Editing a minibinder against a winged helix-turn-helix regulator

The target was a winged helix-turn-helix transcriptional regulator from Pseudomonadota.

Target sequence: PDLSKRMLTQTLRDLERDGYIARTVYPTKPPSVEYRLTDLGGTLMEPLAVLIRWAERSHAEIEAARVRFDGGSVG

Starting binder sequence: PPPKPPKPTLRRYRRVNRRIANAAALAGPGRLARIFQGVDGILEILEEFDDDNEEFIAAAVALGPLYDRVDELLRQQ

Co-folded model of the target and the binder:
């Protein structure tokens, strides 16, 4: 709740910088901002679903491998 | 400027976003994971703290189609 809004605003700038969302500022009183998902942003939909399926399937094995590498276990 | 999504909608966006952020972080600490972890913070402030920040609302609305489609794809077997 006390996250810096400056840090959260940086997240929006990163999304915009990567071209996933597009920002439009309207000269209203007070000024208003709209975002839209770009075509490029839309191309993330399927890769993200695939990534989630892979990650959730692989999570335990990856974590076990990390533990072994970090010197907590012998193989 | 779009209206703030209702809390049940924000909860659903947040569930999907957390799955994205967790999957990206498992793959490695990188830009994608950092971005979606940041989006979790945006969605949290909108849902749990009743913040009406117009820019954050606009971002949540813009990302809605991404969450809708990812959620749909994950429900397909």
């Amino acid at each position: 709740p006390d996250l810096s809004k400056r840090m959260l605003t940086q997240t929006l700038r990163d999304l915009e910088r990567d071209g996933y969302i597009a920002r439009t500022v309207y000269p209203t009183k007070p000024p208003s901002v709209e975002y839209r998902l770009t075509d490029l942003g839309g191309t993330l939909m399927e890769p993200l679903a695939v990534l989630i399926r892979w990650a959730e399937r692989s999570h335990a094995e990856i974590e076990a491998a990390r533990v072994r590498f970090d010197g907590g276990s012998v193989g | 400027p779009p209206p703030k999504p209702p809390k049940p909608t924000l909860r659903r966006y947040r569930r999907v976003n957390r799955r994205i952020a967790n999957a990206a972080a498992l793959a490695g600490p990188g830009r994608l994971a950092r971005i979606f972890q940041g989006v979790d913070g945006i969605l949290e402030i909108l849902e749990e703290f009743d913040d009406d920040n117009e820019e954050f609302i606009a971002a949540a609305v813009a990302l809605g189609p991404l969450y809708d489609r990812v959620d749909e794809l994950l429900r397909q077997q």

All structures and binding outcomes here were computed, and none was measured.

Mutant 1. Carrying L66->F and Q77->E, the binder was predicted to bind worse than the running best, at that point the starting design. In the binder's third helix, F66 kept leucine's contacts with target L37, L44 and L48 and added M45, while terminal E77 lost a faint touch on target R53. Binder R69 also lost its salt bridge to target E46. The ring may have shifted the helix, but neither edit was tested alone.

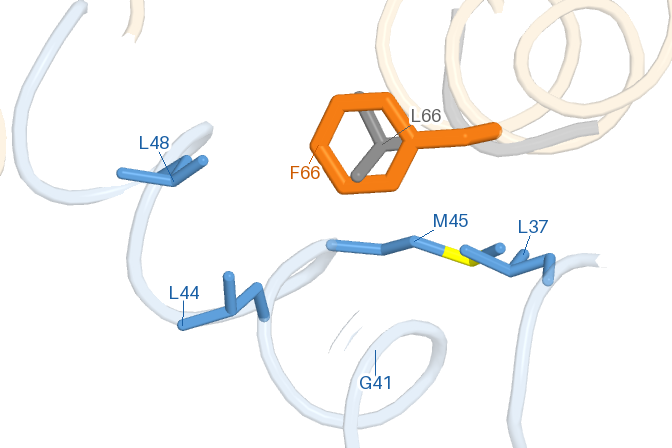
L66->F beside target L37, L44, M45 and L48, with the old side chain gray, the new one orange and target residues blue. Here and below, any dashes link polar atoms that lie close in one sampled model; a bond that most other predictions lack is treated as absent in the text.

Mutant 2. The E55->I and V70->F mutant was dropped, with far worse predicted binding. Binder E55 had rested against target L12 and Y35, hydrogen-bonded to Y35 and formed salt bridges with R13 and R23; binder V70 had touched target M45. The mutant could not be placed reliably on the target. Losing the carboxylate, adding a bulky ring, or both could have been responsible.

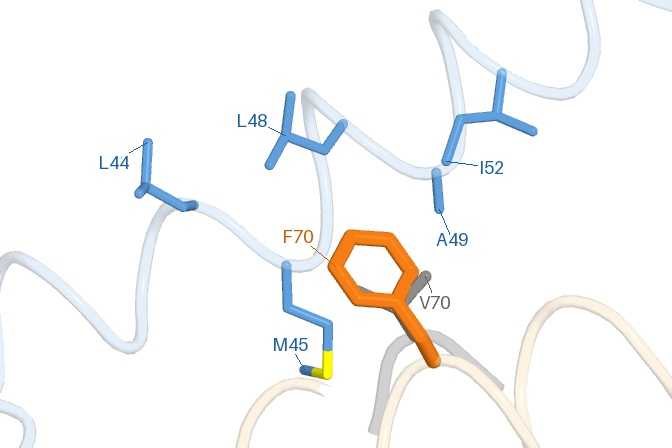
V70->F with target L44, M45, L48, A49 and I52.

Mutant 3. Following P8->S, the target was predicted to be bound better, and this became the running best. Neither residue at this first-helix position held a lasting contact with the target. Distant binder Q77 gained packing against target R53, but the contacts offered no clear explanation.

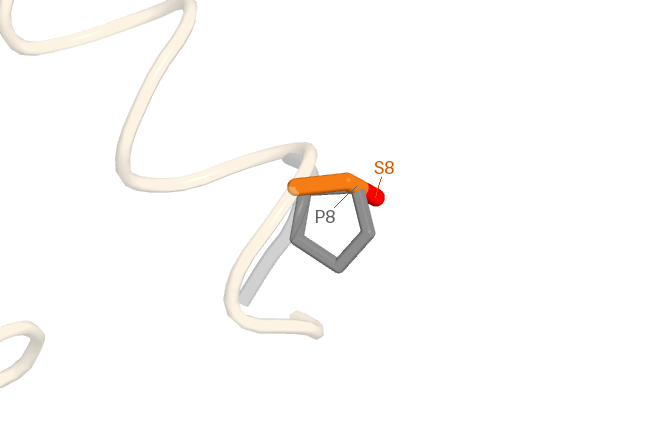
P8->S, with no target residue near enough to draw.

Mutant 4. Carrying E55->K, the binder was severely impaired in predicted binding, and the edit was discarded. Lysine only grazed target T9, L12 and Y35, losing the salt bridge to R23 and the hydrogen bond to Y35. This single edit suggested that the site needed a negatively charged hydrogen-bond acceptor facing the target's arginine and tyrosine.

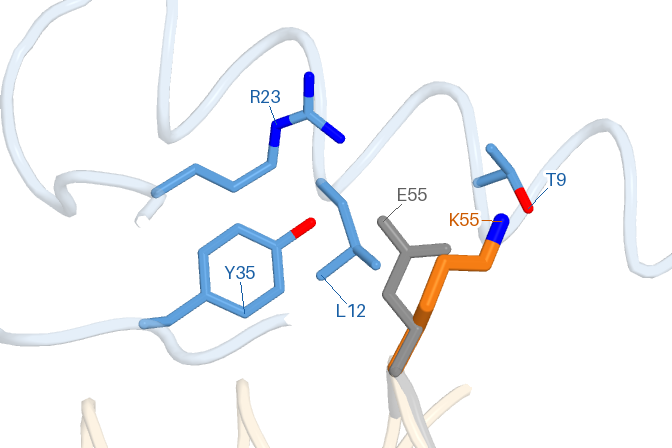
E55->K with target T9, L12, R23 and Y35.

Mutant 5. The E48->V and F49->R mutant was a keeper, predicted to bind better than the running best. In the binder's second helix, F49 had leaned on target P1, whereas R49 had no persistent partner, and position 48 had none before or after. The contacts did not explain the gain.

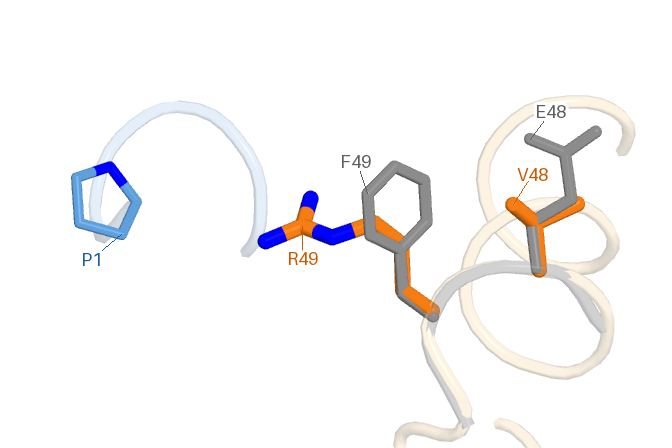
F49->R and E48->V with target P1.

Mutant 6. Following R31->K, modelled binding fell far below that of the running best, so arginine stayed. From the binder's second helix, R31 had packed against target D14 and formed salt bridges with both D14 and D18. Lysine kept only the D18 bridge and remained near the like charge of target R17. Arginine's broad guanidinium group probably spanned the aspartates as a single amine could not.

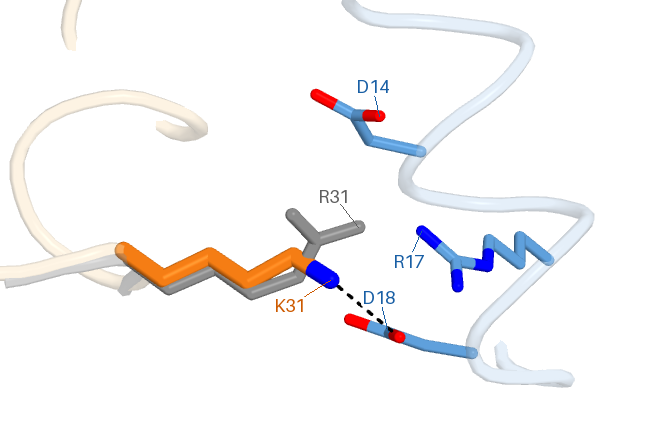
R31->K with target D14, R17 and D18.

Mutant 7. Carrying G38->S, the binder was predicted to bind far worse than the running best, and glycine was retained. G38, in the binder's second helix, had just brushed target L8 and T11. Serine pressed against T11, and binder I42 lost its own contact there. Even a small side chain may have wedged the helices apart.

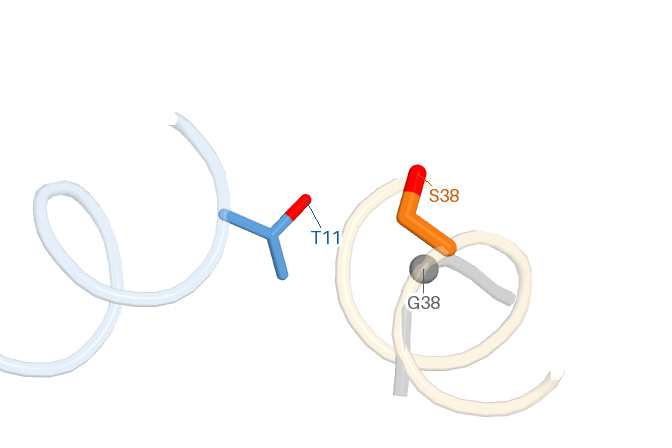
G38->S with target T11.

Mutant 8. The D68->E mutant brought no real gain or loss in predicted binding and was not kept. Neither acid at this third-helix position engaged the target steadily, so the extra methylene presumably mattered little, although binder L74 picked up packing against target R53.

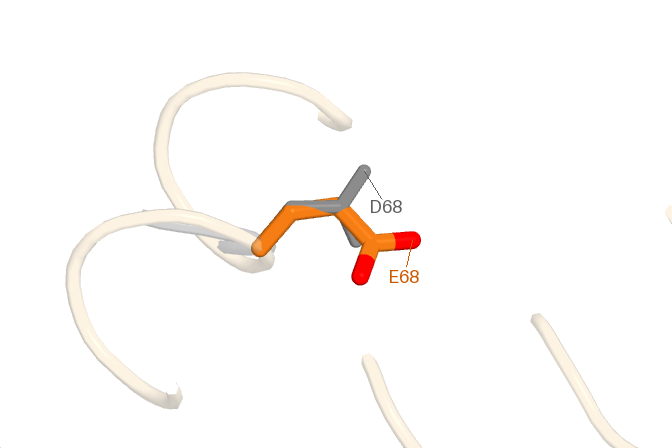
D68->E, with no target residue near enough to draw.

Mutant 9. Following R19->K and P65->L, the target was expected to be bound about as well as by the running best, which stood. In the binder's first helix, K19 preserved arginine's packing against target I52 and salt bridge with E56. Binder L65 settled against target L37, which proline had only skimmed. Binder L26 also gained target W54, and binder L66 gained target M45, all without evident benefit.

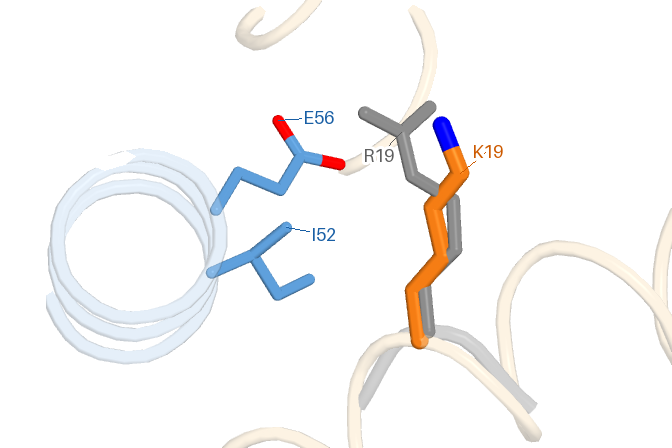
R19->K with target I52 and E56.

Mutant 10. Carrying R19->K and P29->I, the binder improved in predicted binding and became the running best. Binder K19 again held target I52 and E56, and the added contacts with target W54 and M45 reappeared. In a binder loop, I29 lightly touched target L51, where proline had made no regular contact. Comparison with mutant 9 pointed toward I29, though it was not isolated and so faint a contact explained little.

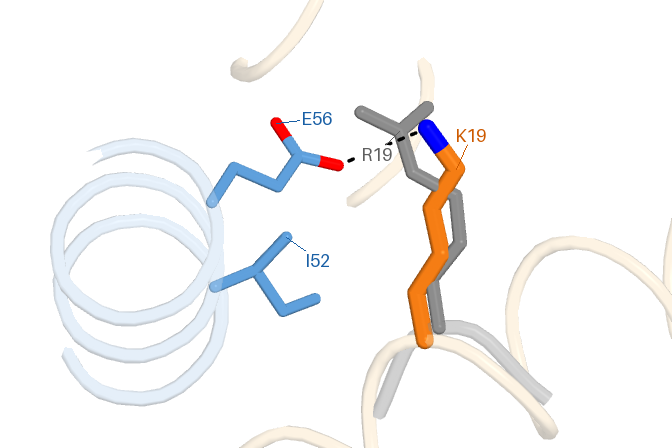
R19->K beside target I52 and E56.

Mutant 11. The Q37->G and E55->L mutant was dropped, predicted to bind far worse and lacking a dependable bound arrangement. Binder Q37 had no stable target contact, though glycine there could have loosened the second helix. Leucine could not supply binder E55's polar bonds to target R23 and Y35, a likely cost given the earlier replacements at that position.

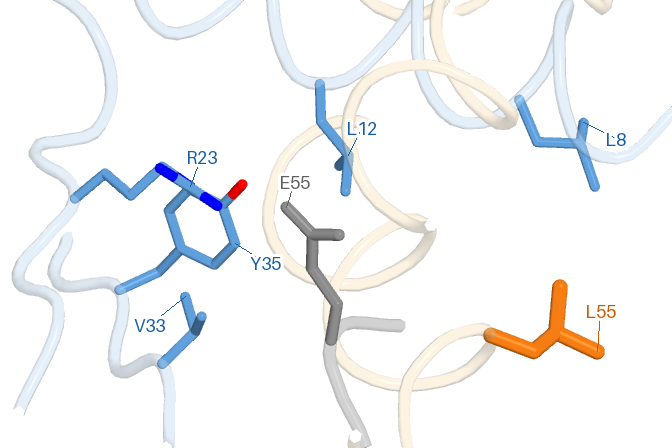
E55->L laid onto the earlier design's pose, with target L8, L12, R23, V33 and Y35.

Mutant 12. Following L26->R and F56->V, computed binding was weaker than that of the running best, and both edits were rejected. Binder R26 kept target A55 and H59 and hydrogen-bonded to H59, but lost W54, I62 and the backbone hydrogen bond to R66. Binder V56 kept target L8 but lost L12. Binder D51's salt bridge to target K5 and binder R31's packing against target D14 also disappeared. Thinner hydrophobic packing at either edited site could have explained the decline.

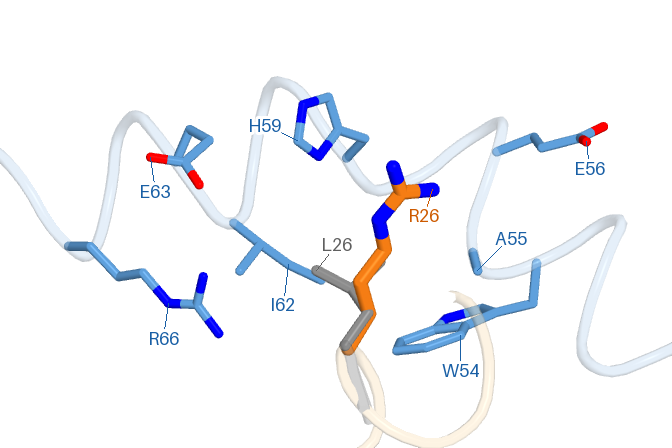
L26->R with target W54, A55, H59, I62 and R66.

Mutant 13. Carrying A59->W, the binder was impaired in predicted binding, so the running best stayed. In the third helix, tryptophan extended alanine's contacts with target L12 and Y35 to L15 and I21. However, binder E55 lost target L12 and its salt bridge to R23, and binder I42 lost target T11. The large ring seemingly gained contacts at its neighbours' expense.

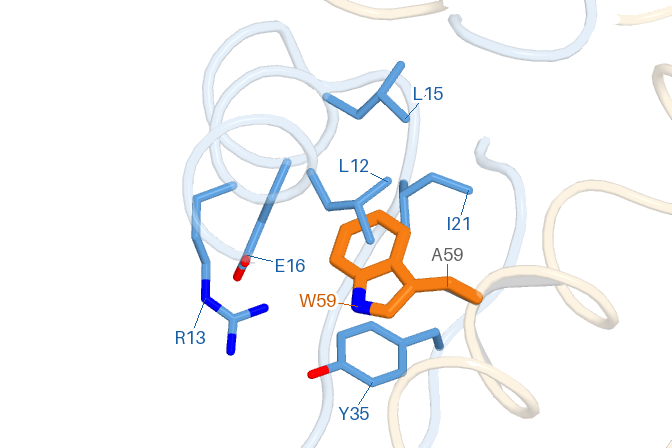
A59->W with target L12, L15, I21 and Y35.

Mutant 14. The A24->K and E54->D mutant was dropped for far worse predicted binding. Binder A24 had lightly touched target L51, and binder E54 target P31 and S32; neither replacement held a contact. Binder K19 lost target I52 and E56, and binder I20 lost target L48. Despite new contacts from binder L32 and F36, this suggested a displaced first helix, though neither edit could be singled out.

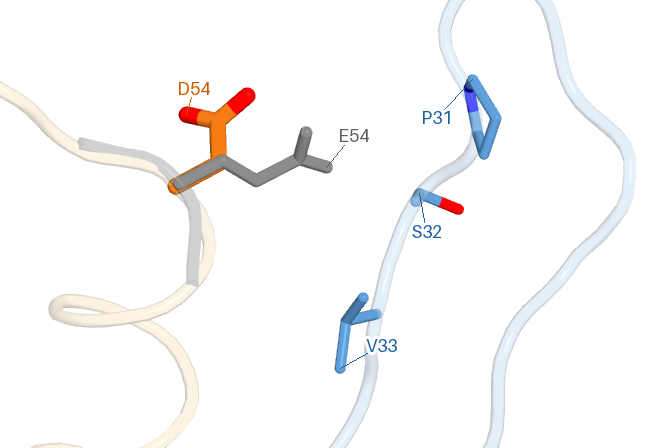
E54->D with target P31, S32 and V33.

Mutant 15. Following K19->R and Q76->K, the target was predicted to be bound about as well as by the running best, and neither edit was adopted. Binder R19 made the same contacts as lysine with target I52 and E56. Binder position 76 lost a marginal touch on target R53, and binder L26 lost target W54. As in mutant 9, either long basic side chain appeared adequate at position 19.

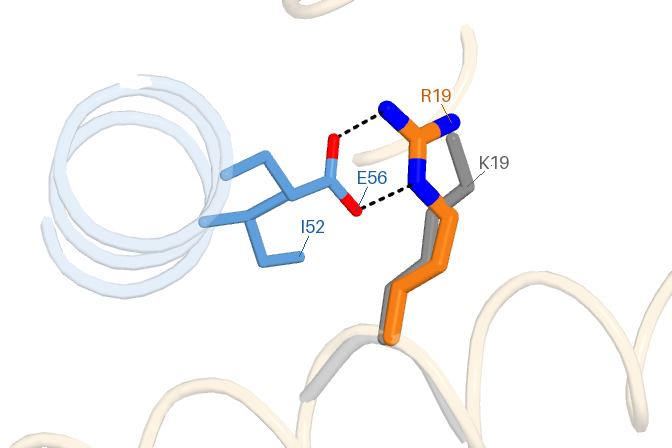
K19->R with target I52 and E56.

Mutant 16. Carrying A62->G and L66->Q, the binder was modelled to bind worse than the running best and was set aside. Binder G62 kept only a trace of alanine's packing against target Y35 and R36. Binder Q66 touched target L37 and M45 but lost L44 and L48. Farther away, binder R31 lost target D14, and binder L26 its backbone hydrogen bond to target R66. A more flexible helix or a polar amide in a hydrophobic patch could each have contributed.

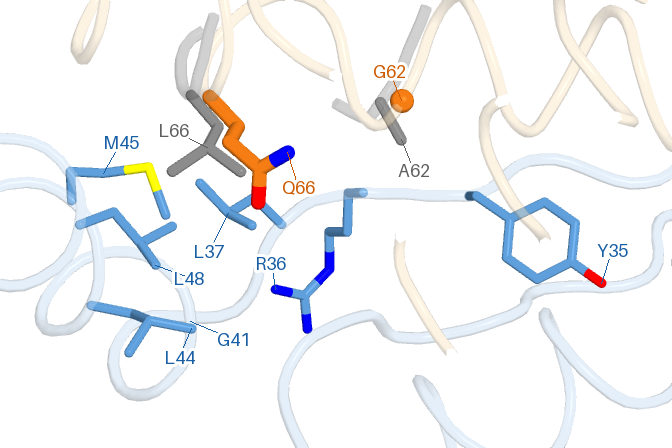
L66->Q and A62->G with target Y35, R36, L37, L44, M45 and L48.

Mutant 17. The R49->N mutant showed no clear gain or loss in predicted binding, and the running best was retained. Neither side chain made sustained contact with the target, suggesting that a positive charge was unnecessary at binder position 49.

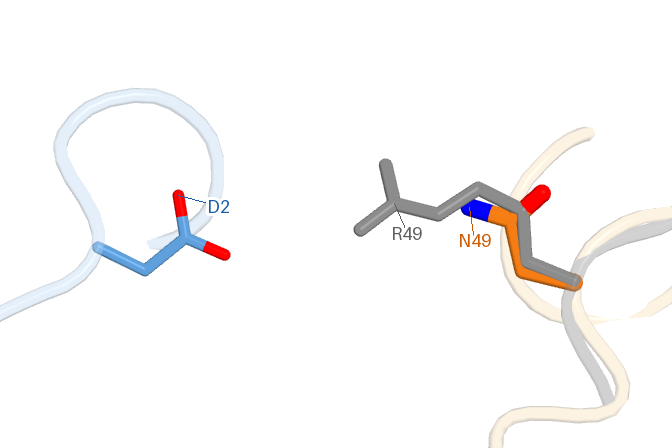
R49->N with target D2.

The best design overall was mutant 10, carrying P8->S, R19->K, P29->I, E48->V and F49->R. It was predicted to bind far better than the starting design, with a confidently modelled interface.

Final binder sequence: PPPKPPKSTLRRYRRVNRKIANAAALAGIGRLARIFQGVDGILEILEVRDDDNEEFIAAAVALGPLYDRVDELLRQQ

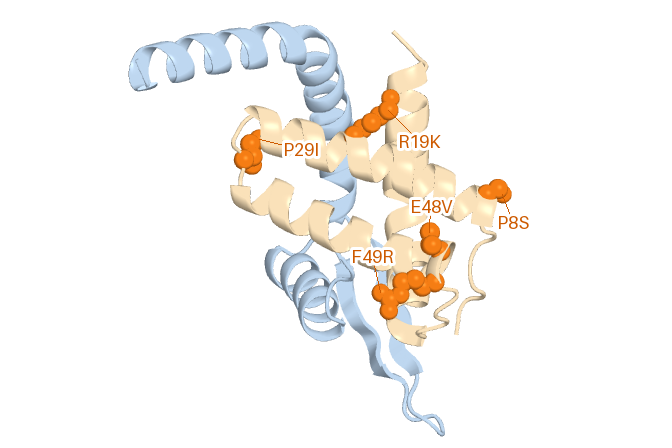
The whole final complex, with the target pale blue, the binder pale orange and side chains that differ from the start as orange spheres.

For this target, the predictions favored broad hydrophobic packing with specific polar anchors. The clearest anchors were glutamate at binder position 55, facing target R23 and Y35, and arginine at binder position 31, spanning target D14 and D18. Binder position 19 appeared to accept lysine or arginine opposite target E56. Among the hydrophobic residues, binder I42 and F56 covered target L8 and L12, binder L66 met target L44, M45 and L48, and binder L26 lay against target W54, A55 and I62. Binder I20, A23 and L74 added packing along the target helix around I52.

The predictions also favored small residues where the chains approached closely: glycine at binder position 38 and alanine at 59. They disfavored replacing either anchor or adding bulk at those tight sites, even when new contacts formed. Less certainly, because the edits came in pairs, they disfavored polar residues at binder positions 24, 26 and 66, aromatic rings at 66 and 70, and shorter side chains at 54, 56 and 62. The predicted gains came from mutants that altered peripheral positions while preserving the chemistry of the central contacts.